Researcher: The target is the thiol-disulfide oxidoreductase YkuV, with this sequence: MKLRQPMPELTGEKAWLNGEVTREQLIGEKPTLIHFWSISCHLCKEAMPQVNEFRDKYQDQLNVVAVHMPRSEDDLDPGKIKETAAEHDITQPIFVDSDHALTDAFENEYVPAYYVFDKTGQLRHFQAGGSGMKMLEKRVNRVLAETE

The starting nanobody, numbered sequentially along its chain, is: QVQLVESGGGLVQPGGSLRLSCAASGSNFRFDIMGWYRQAPGKQRELVAHITSRGRTKYADSVKGRFTISRDNAKNTVYLQMNSLKPEDTAVYYCNERPKHAVGPPPPDDDEYSSWGQGTQVTVSS

The two are predicted to dock like this:
């Protein structure tokens, strides 16, 4: 995705865990963090405590949505996805992207990957990799500080 | 270990057609982005086309409307149908697999996270 592109519709899921959300529900009031992870992704799991802390710190100001992106057939097991999400305290809504619908719409090539949308649903920041949580927080705070 | 084997190159007259194939083994093919690149003598390697796991395609402007990328996930094979070939299409064509739904810091260069075939020569001349 390119900066200022609109958030894709959140459709084509295999399932939702921890409730579901629509693009319309995410736009208007709060910015949104959408992050991609996989049950086979070691760095995603290592970063998840920081993501969870960030989610909880900004719970009233920021929407957080997880996308499970499979990288192999072994990543498709619904029981393993649910179990791993519980093990790592992933309590935000999880789009189970078994058919790569959001992966393709976002043009996402990495896990972990993080997409920050402003409250109008425009992309403001993208980063990938497990070692950028301070940068991610700075970018989210910049978007939270905007009057729009 | 990922192995990519290109085939279908050759000599063809201007206006002719060729179909390139790339068979992949040892990979998670159906989840990966597959692509064709080309390198003419003295030129940088350039993207020709790529195709995502769901079949979304992208083409270089120089080949739009003439080339079609497709994939067969059951056979772990990606294809490039090349029609209306021109002398400027003369190059070595390389198959590329991007298994970079992988973990780690963002790569400084995508080529370090990609697998490449040996290449197949396409020559367009009268």
């Amino acid at each position: 995705m390119k900066l200022r592109q609109p958030m894709p519709e959140l459709t084509g899921e295999k399932a939702w865990l921890n409730g579901e959300v629509t693009r319309e529900q995410l736009i208007g009031e709060k910015p949104t963090l959408i992050h991609f992870w996989s049950i086979s992704c070691h760095l995603c799991k290592e970063a998840m405590p920081q993501v969870n802390e960030f989610r909880d710190k900004y719970q009233d100001q920021l929407n957080v949505v997880a996308v499970h992106m499979p990288r192999s057939e072994d990543d498709l097991d619904p029981g393993k996805i649910k179990e791993t999400a519980a093990e790592h305290d992933i309590t935000q809504p999880i789009f189970v992207d078994s058919d790569h619908a959001l992966t393709d719409a976002f043009e996402n090539e990495y896990v972990p990957a993080y997409y920050v949308f402003d409250k109008t649903g425009q992309l403001r920041h993208f980063q990938a990799g497990g070692s950028g949580m301070k940068m991610l927080e700075k970018r989210v705070n910049r978007v939270l500080a905007e009057t729009e | 270990q990922v192995q990519l084997v290109e085939s279908g190159g050759g000599l063809v007259q201007p206006g002719g057609s060729l179909r390139l194939s790339c068979a992949a083994s040892g990979s998670n093919f159906r989840f990966d982005i597959m692509g064709w690149y080309r390198q003419a003598p003295g030129k940088q390697r350039e993207l020709v086309a790529h195709i995502t796991s769901r079949g979304r395609t992208k083409y270089a402007d120089s080949v739009k409307g003439r080339f079609t990328i497709s994939r067969d996930n059951a056979k772990n094979t990606v294809y490039l149908q090349m029609n209306s070939l021109k002398p400027e299409d003369t190059a070595v064509y390389y198959c590329n697999e991007r298994p970079k739904h992988a973990v780690g810091p963002p790569p400084p260069d995508d080529d370090e996270y990609s697998s490449w075939g040996q290449g197949t020569q396409v020559t367009v001349s009268s």

Modeller: Every structure and every effect on binding discussed here is computed rather than measured.

Researcher: With the starting nanobody as the template, what do R30Q in CDR1 and R98G and K100L in CDR3 do?

Modeller: They are predicted to destabilize the complex severely. In the template, R30 and R98 form salt bridges with the target's E73 and E109, while K100 only grazes E109. The variant has no reliable docked position. Removing positive charge opposite acidic residues may be the cause, but the swaps cannot be judged separately.

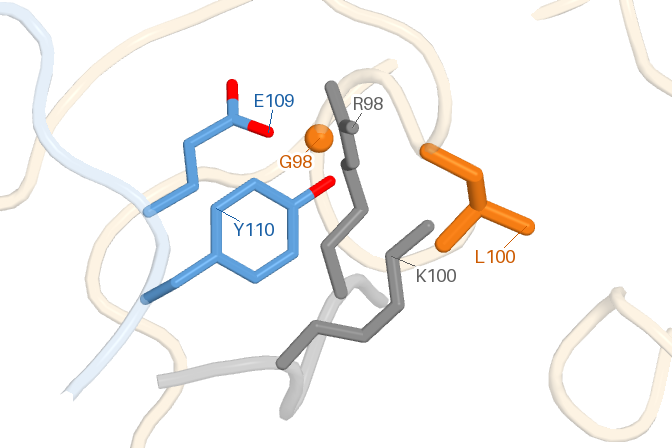
K100L and R98G, with the variant overlaid on the earlier pose near the target's E109 and Y110; old side chains are gray, new ones orange and target residues blue. Throughout, dashed lines are the polar contacts of just the one model drawn; a bond that most other predictions lack is treated as absent in the text.

Researcher: What about A102E in CDR3?

Modeller: This swap is predicted to stabilize the complex, and the variant becomes the template. Alanine hardly reaches the target's R71 and V111. Glutamate forms a salt bridge with R71, rests against C41, H42 and L43, and hydrogen bonds to the backbone of the last two. They begin a helix, where free backbone NH groups plausibly welcome a carboxylate.

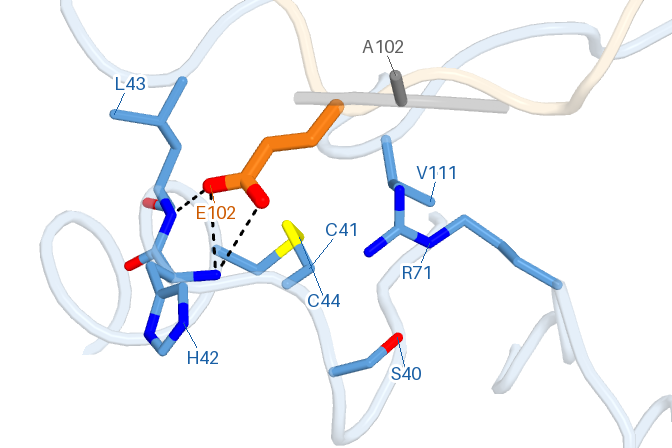
A102E with the target's C41, H42, L43 and R71.

Researcher: And N28D in CDR1 with G104P in CDR3?

Modeller: The pair is predicted to destabilize the complex, so the template stays. Binder residue 28 lies against the target's S72 either way. Glycine 104 skims the target's L43, A128 and G129, whereas proline sits against Y110. Proline may restrict the loop awkwardly here, though the contacts give no clear explanation.

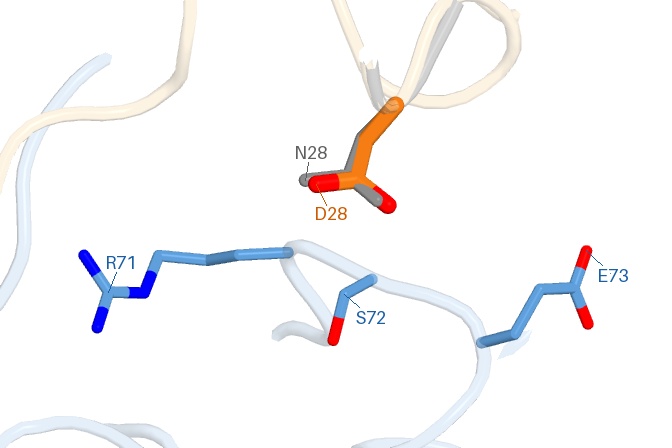
N28D beside the target's R71, S72 and E73.

Researcher: How does R30N fare alongside S53K and R54S in CDR2?

Modeller: Predicted stability is essentially unchanged, and the template is kept. N30 gives up the salt bridge to the target's E73. K53 leans on D99 and H100 instead of hydrogen bonding to H100. S54 hydrogen bonds to D104 but lacks arginine's reach across D99, H100 and A101. The binder's R56 also loses its salt bridge to E107, while K100 gains one to D104, so gains and losses may cancel.

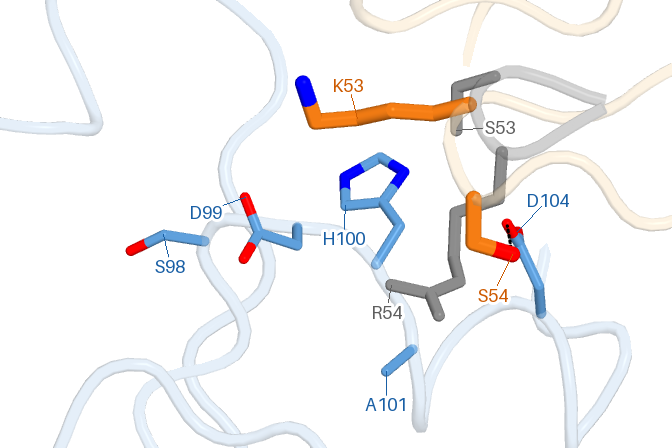
R54S and S53K near the target's D99, H100, A101 and D104.

Researcher: What happens with N28D, T52S in CDR2 and V103G in CDR3?

Modeller: Together they are predicted to stabilize the complex, giving a new template. D28 still touches the target's S72, and S52 keeps threonine's hydrogen bond to the target's D104 with less packing. G103 retains the backbone pairing with V111 but loses valine's contact with Y110, which the binder's P105 now meets. Glycine may let the loop settle better, although no swap is isolated.

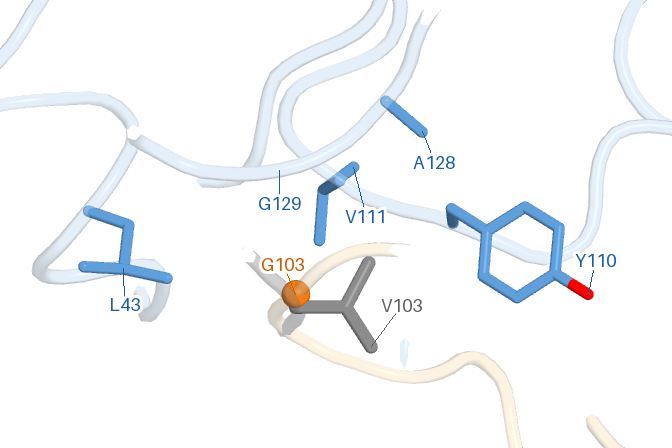
V103G among the target's L43, Y110, V111 and G129.

Researcher: What do D28T, F31L and S52R do?

Modeller: The prediction is that they destabilize the complex, and they are dropped. T28 stays against the target's S72. In CDR1, F31 spreads over P70, R71, S72, E73, L76 and H100, while leucine loses P70, E73 and L76. R52 trades the hydrogen bond to D104 for contact with E107 and a salt bridge to E109. That may not make up for losing the broad aromatic face.

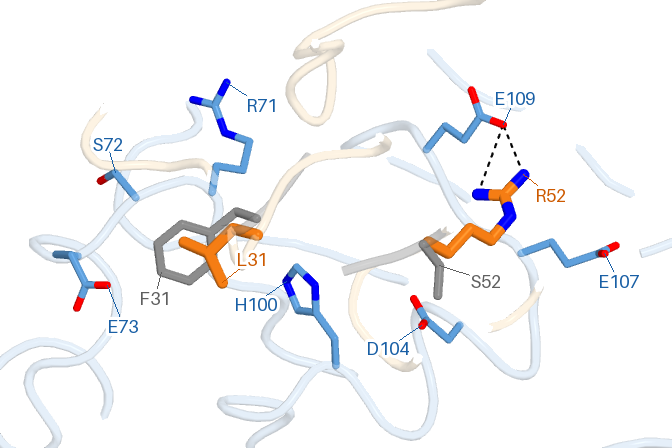
F31L and S52R with the target's R71, S72, H100, D104 and E109.

Researcher: And G103D alone?

Modeller: It is predicted to destabilize the complex sharply. Aspartate lies against the target's L43, and the backbone pairing with V111 disappears, as does the pairing between the binder's H101 and the target's E109. A charged side chain beside leucine seems to pull the loop out of register, so glycine stays.

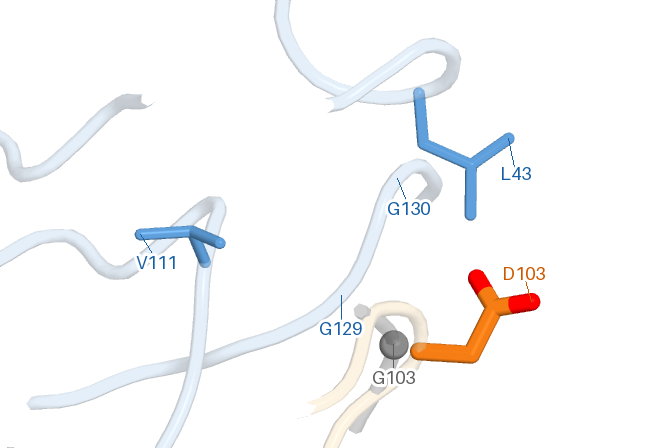
G103D near the target's L43, V111, G129 and G130.

Researcher: What about G103R with G104L?

Modeller: This variant is predicted to destabilize the complex greatly and is discarded. R103 keeps the backbone bond to the target's V111, adds one to G130 and rests on Y110. L104 meets L43, where glycine had only light contacts nearby. The added contacts do not explain the result; replacing both glycines may strain the turn.

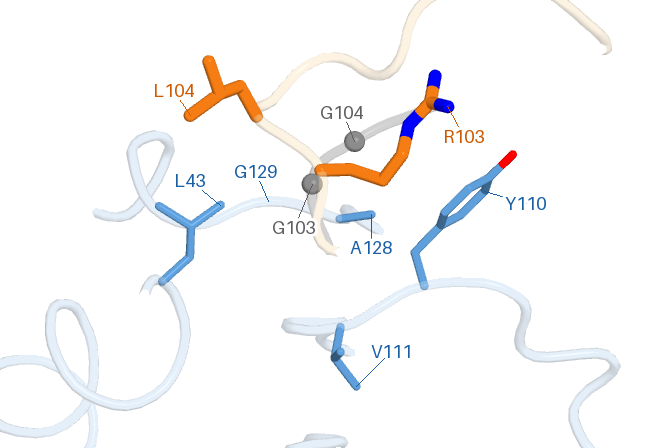
G103R and G104L with the target's L43, Y110 and V111.

Researcher: How does E102Q compare?

Modeller: It is predicted to destabilize the complex markedly, so glutamate remains. Glutamine preserves the packing on the target's C41, H42 and L43 and the backbone hydrogen bonds, but loses the salt bridge to R71. Since the side chains are nearly the same shape, the negative charge appears to be what matters.

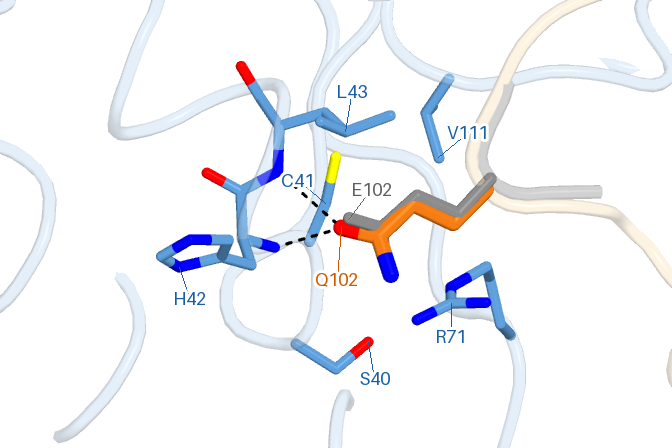
E102Q with the target's C41, H42, L43 and R71.

Researcher: What comes of I33R in CDR1 with G104P?

Modeller: These swaps are predicted to stabilize the complex, and both enter the template. Isoleucine merely rests on the target's E109, whereas arginine forms a salt bridge with it. P104 settles against G129, which glycine only brushed. The binder's P105 gains contact with A128, and R98 hydrogen bonds to Y110. G104P appeared earlier in a losing variant, with valine at 103, so either its surroundings matter or R33 supplies the gain.

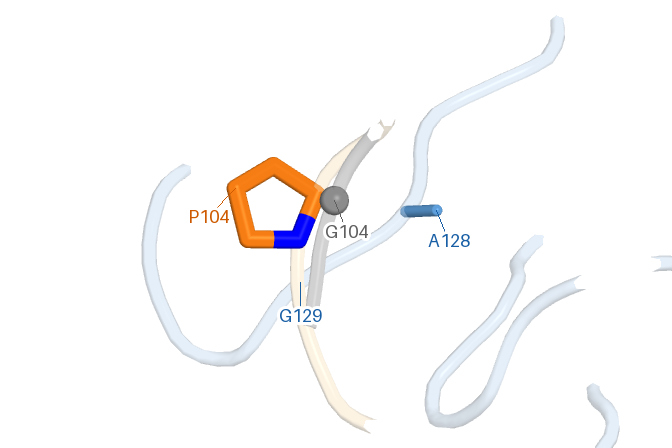
G104P beside the target's A128 and G129.

Researcher: And D28Q with G103S?

Modeller: They are predicted to destabilize the complex and are left out. Q28 keeps the contact with the target's S72 and adds a hydrogen bond to the E73 backbone. S103 loses the pairing with V111, and the binder's P104, P105 and P106 lose contacts with G129, A128 and Y110, respectively. Even a small side chain at 103 may unseat this stretch.

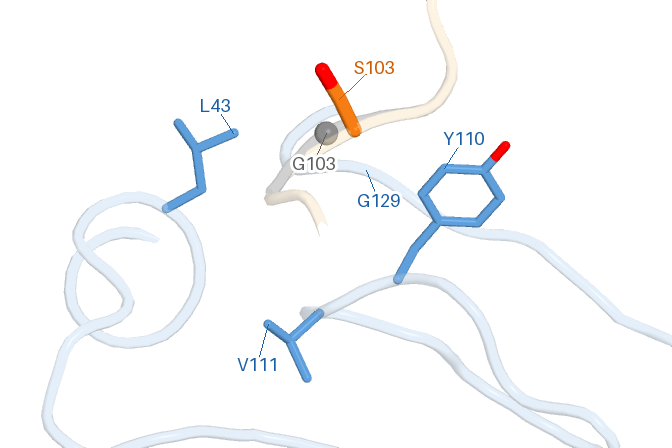
G103S among the target's L43, Y110, V111 and G129.

Researcher: What do S52H, R56Y and G103N do?

Modeller: The combination is predicted to destabilize the complex heavily, so the template holds. H52 touches the target's D104 and E107 but lacks serine's hydrogen bond. In CDR2, Y56 still meets D104 but cannot replace arginine's salt bridges to D104 and E107. N103 loses the backbone pairing with V111. New hydrogen bonds from the binder's S53 and R54 to D104 apparently do not compensate.

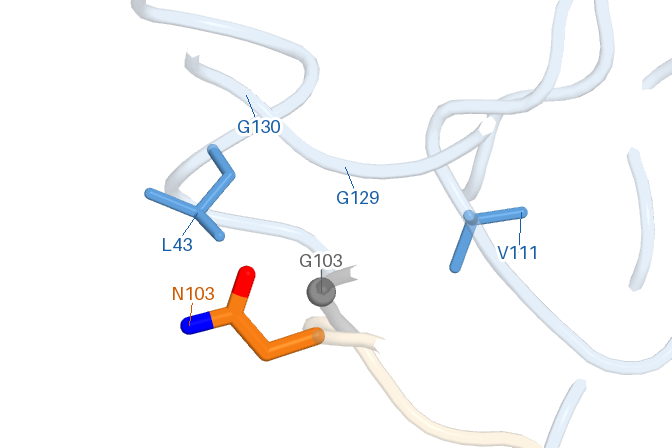
G103N near the target's L43, V111, G129 and G130.

Researcher: How about F31R, S53H and E102Y?

Modeller: They are predicted to destabilize the complex drastically, and none is kept. The swaps remove the phenyl ring from the target's P70 to L76 patch, the serine that hydrogen bonds to H100, and the carboxylate paired with R71. No dependable pose emerges, so the new contacts and each swap's share are unknown.

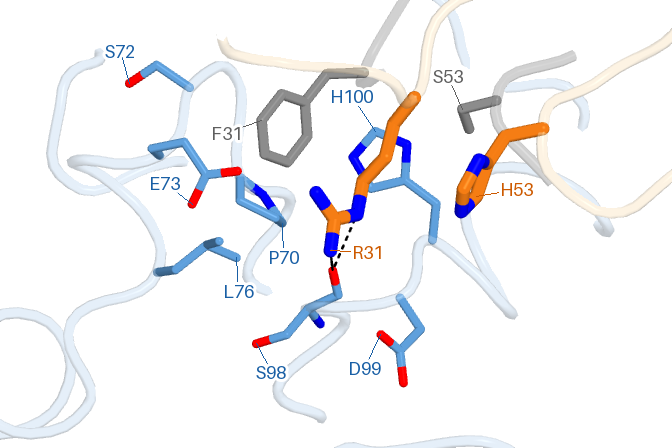
F31R and S53H with the target's P70, S72, E73, L76 and H100.

Researcher: And S53L with R56H?

Modeller: This pair is predicted to destabilize the complex strongly and is set aside. Leucine touches the target's H100 without serine's hydrogen bond. H56 hydrogen bonds to D104, but the salt bridges to D104 and E107 are gone. Histidine is shorter and mostly neutral, which probably suits this acidic patch less well.

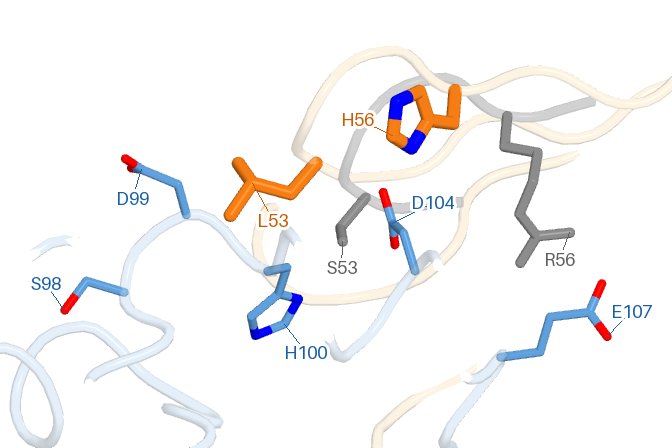
R56H and S53L with the target's H100, D104 and E107.

Researcher: What does R30G do by itself?

Modeller: It is predicted to leave the stability of the complex about the same, and the template keeps arginine. Glycine loses the salt bridge to the target's E73 and makes no lasting contact. Elsewhere, the binder's R56 gains a hydrogen bond to the D104 backbone, and Y113 meets Y110. As R30N also hinted, the bridge seems dispensable.

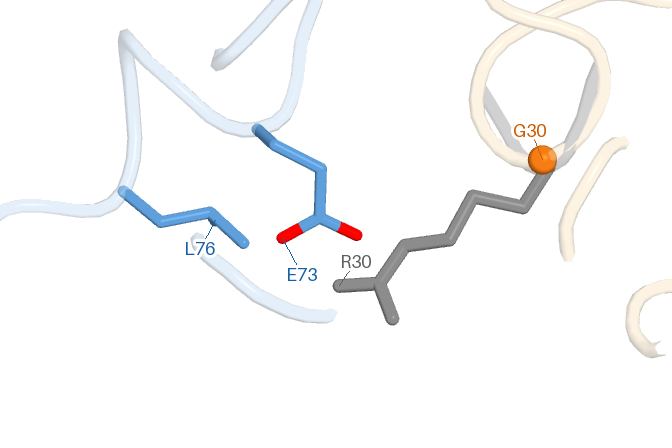
R30G near the target's E73 and L76.

Researcher: What about D28Y and R54Y?

Modeller: The two are predicted to destabilize the complex and are not adopted. Y28 still rests on the target's S72. Y54 covers D99, H100, A101 and D104 as arginine does, but loses the hydrogen bond to the D99 backbone. The binder's R98 also loses its bond to Y110. Tyrosine may match the acidic surroundings of 54 less well, though its effect is not isolated.

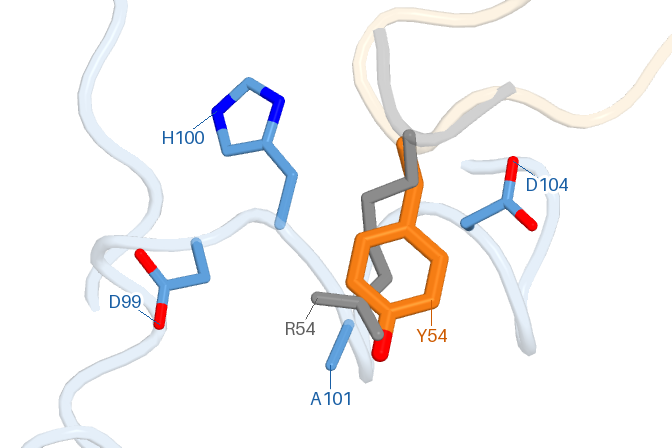
R54Y against the target's D99, H100, A101 and D104.

Researcher: And K100L with E102A?

Modeller: This variant is predicted to destabilize the complex, leaving the template in place. L100 keeps lysine's packing on the target's M69, R71 and E109 and adds T103, but loses the hydrogen bond to the N108 backbone. A102 touches C41 and R71 without the salt bridge or the bonds to H42 and L43. That fits a need for charge at 102, though the contacts leave unclear why the penalty is milder than for E102Q.

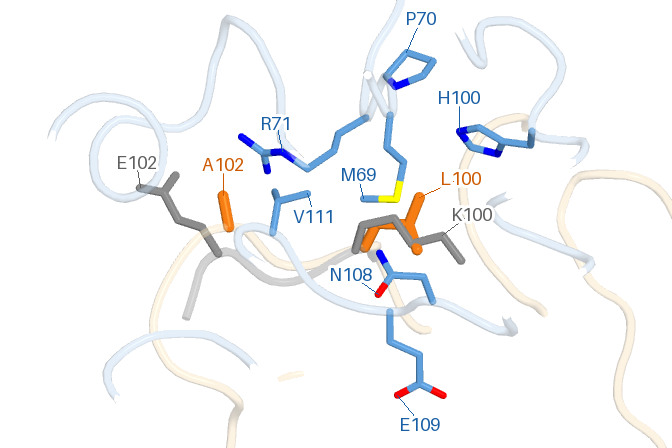
K100L and E102A with the target's M69, R71, N108 and E109.

Researcher: What happens with D28S and S53Y?

Modeller: They are predicted to destabilize the complex, so neither is retained. S28 loses steady contact with the target's S72. Y53 lies on D99 and H100 in place of serine's hydrogen bond to H100. The binder's F31 also slips off E73, and R98 loses its bond to Y110, suggesting a shift in fit.

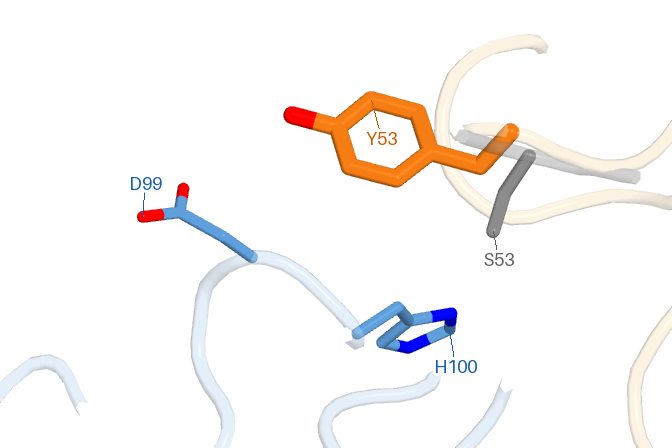
S53Y beside the target's D99 and H100.

Researcher: Which design comes out best overall?

Modeller: The template carrying N28D, I33R, T52S, A102E, V103G and G104P. Its modelled interface is confident, and it is predicted to stabilize the complex greatly relative to the start. Its sequence is: QVQLVESGGGLVQPGGSLRLSCAASGSDFRFDRMGWYRQAPGKQRELVAHISSRGRTKYADSVKGRFTISRDNAKNTVYLQMNSLKPEDTAVYYCNERPKHEGPPPPPDDDEYSSWGQGTQVTVSS

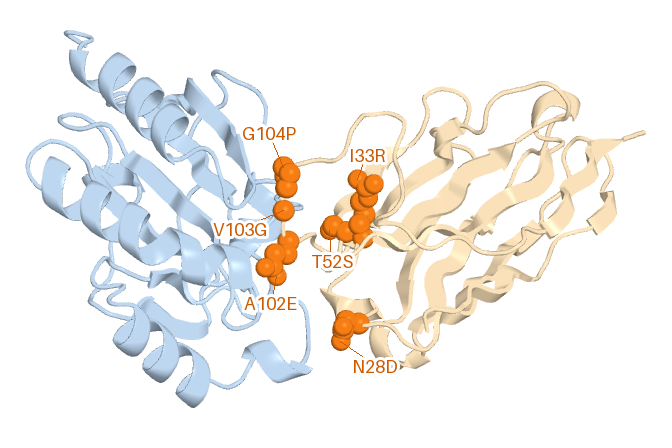
The whole final complex, with the target pale blue, the binder pale orange and side chains that differ from the start as orange spheres.

Researcher: What does this target want from a binder?

Modeller: Most clearly, the predictions favor glutamate at binder position 102, pairing with the target's R71 and the backbone of H42 and L43, followed by glycine at 103. This lets H101 and G103 pair along the target's backbone at E109 and V111, while the prolines at 104 to 106 lie over G129, A128 and Y110.

With less certainty, because these swaps come in groups, they favor an aromatic F31 on the patch from P70 to L76, and arginines at 33 and 56 facing the target's E109, D104 and E107. Serines at 52 and 53 supply hydrogen bonds to the target's D104 and H100, and R54 reaches the D99 backbone, although K53 with S54 is tolerated in one variant. Position 30 is forgiving.

The predictions argue against neutralizing 102, adding a side chain at 103, replacing F31 or removing the charge at 56. Extra contacts are no guarantee of better predicted binding, especially when they come at the cost of a charge pair or the backbone fit of CDR3.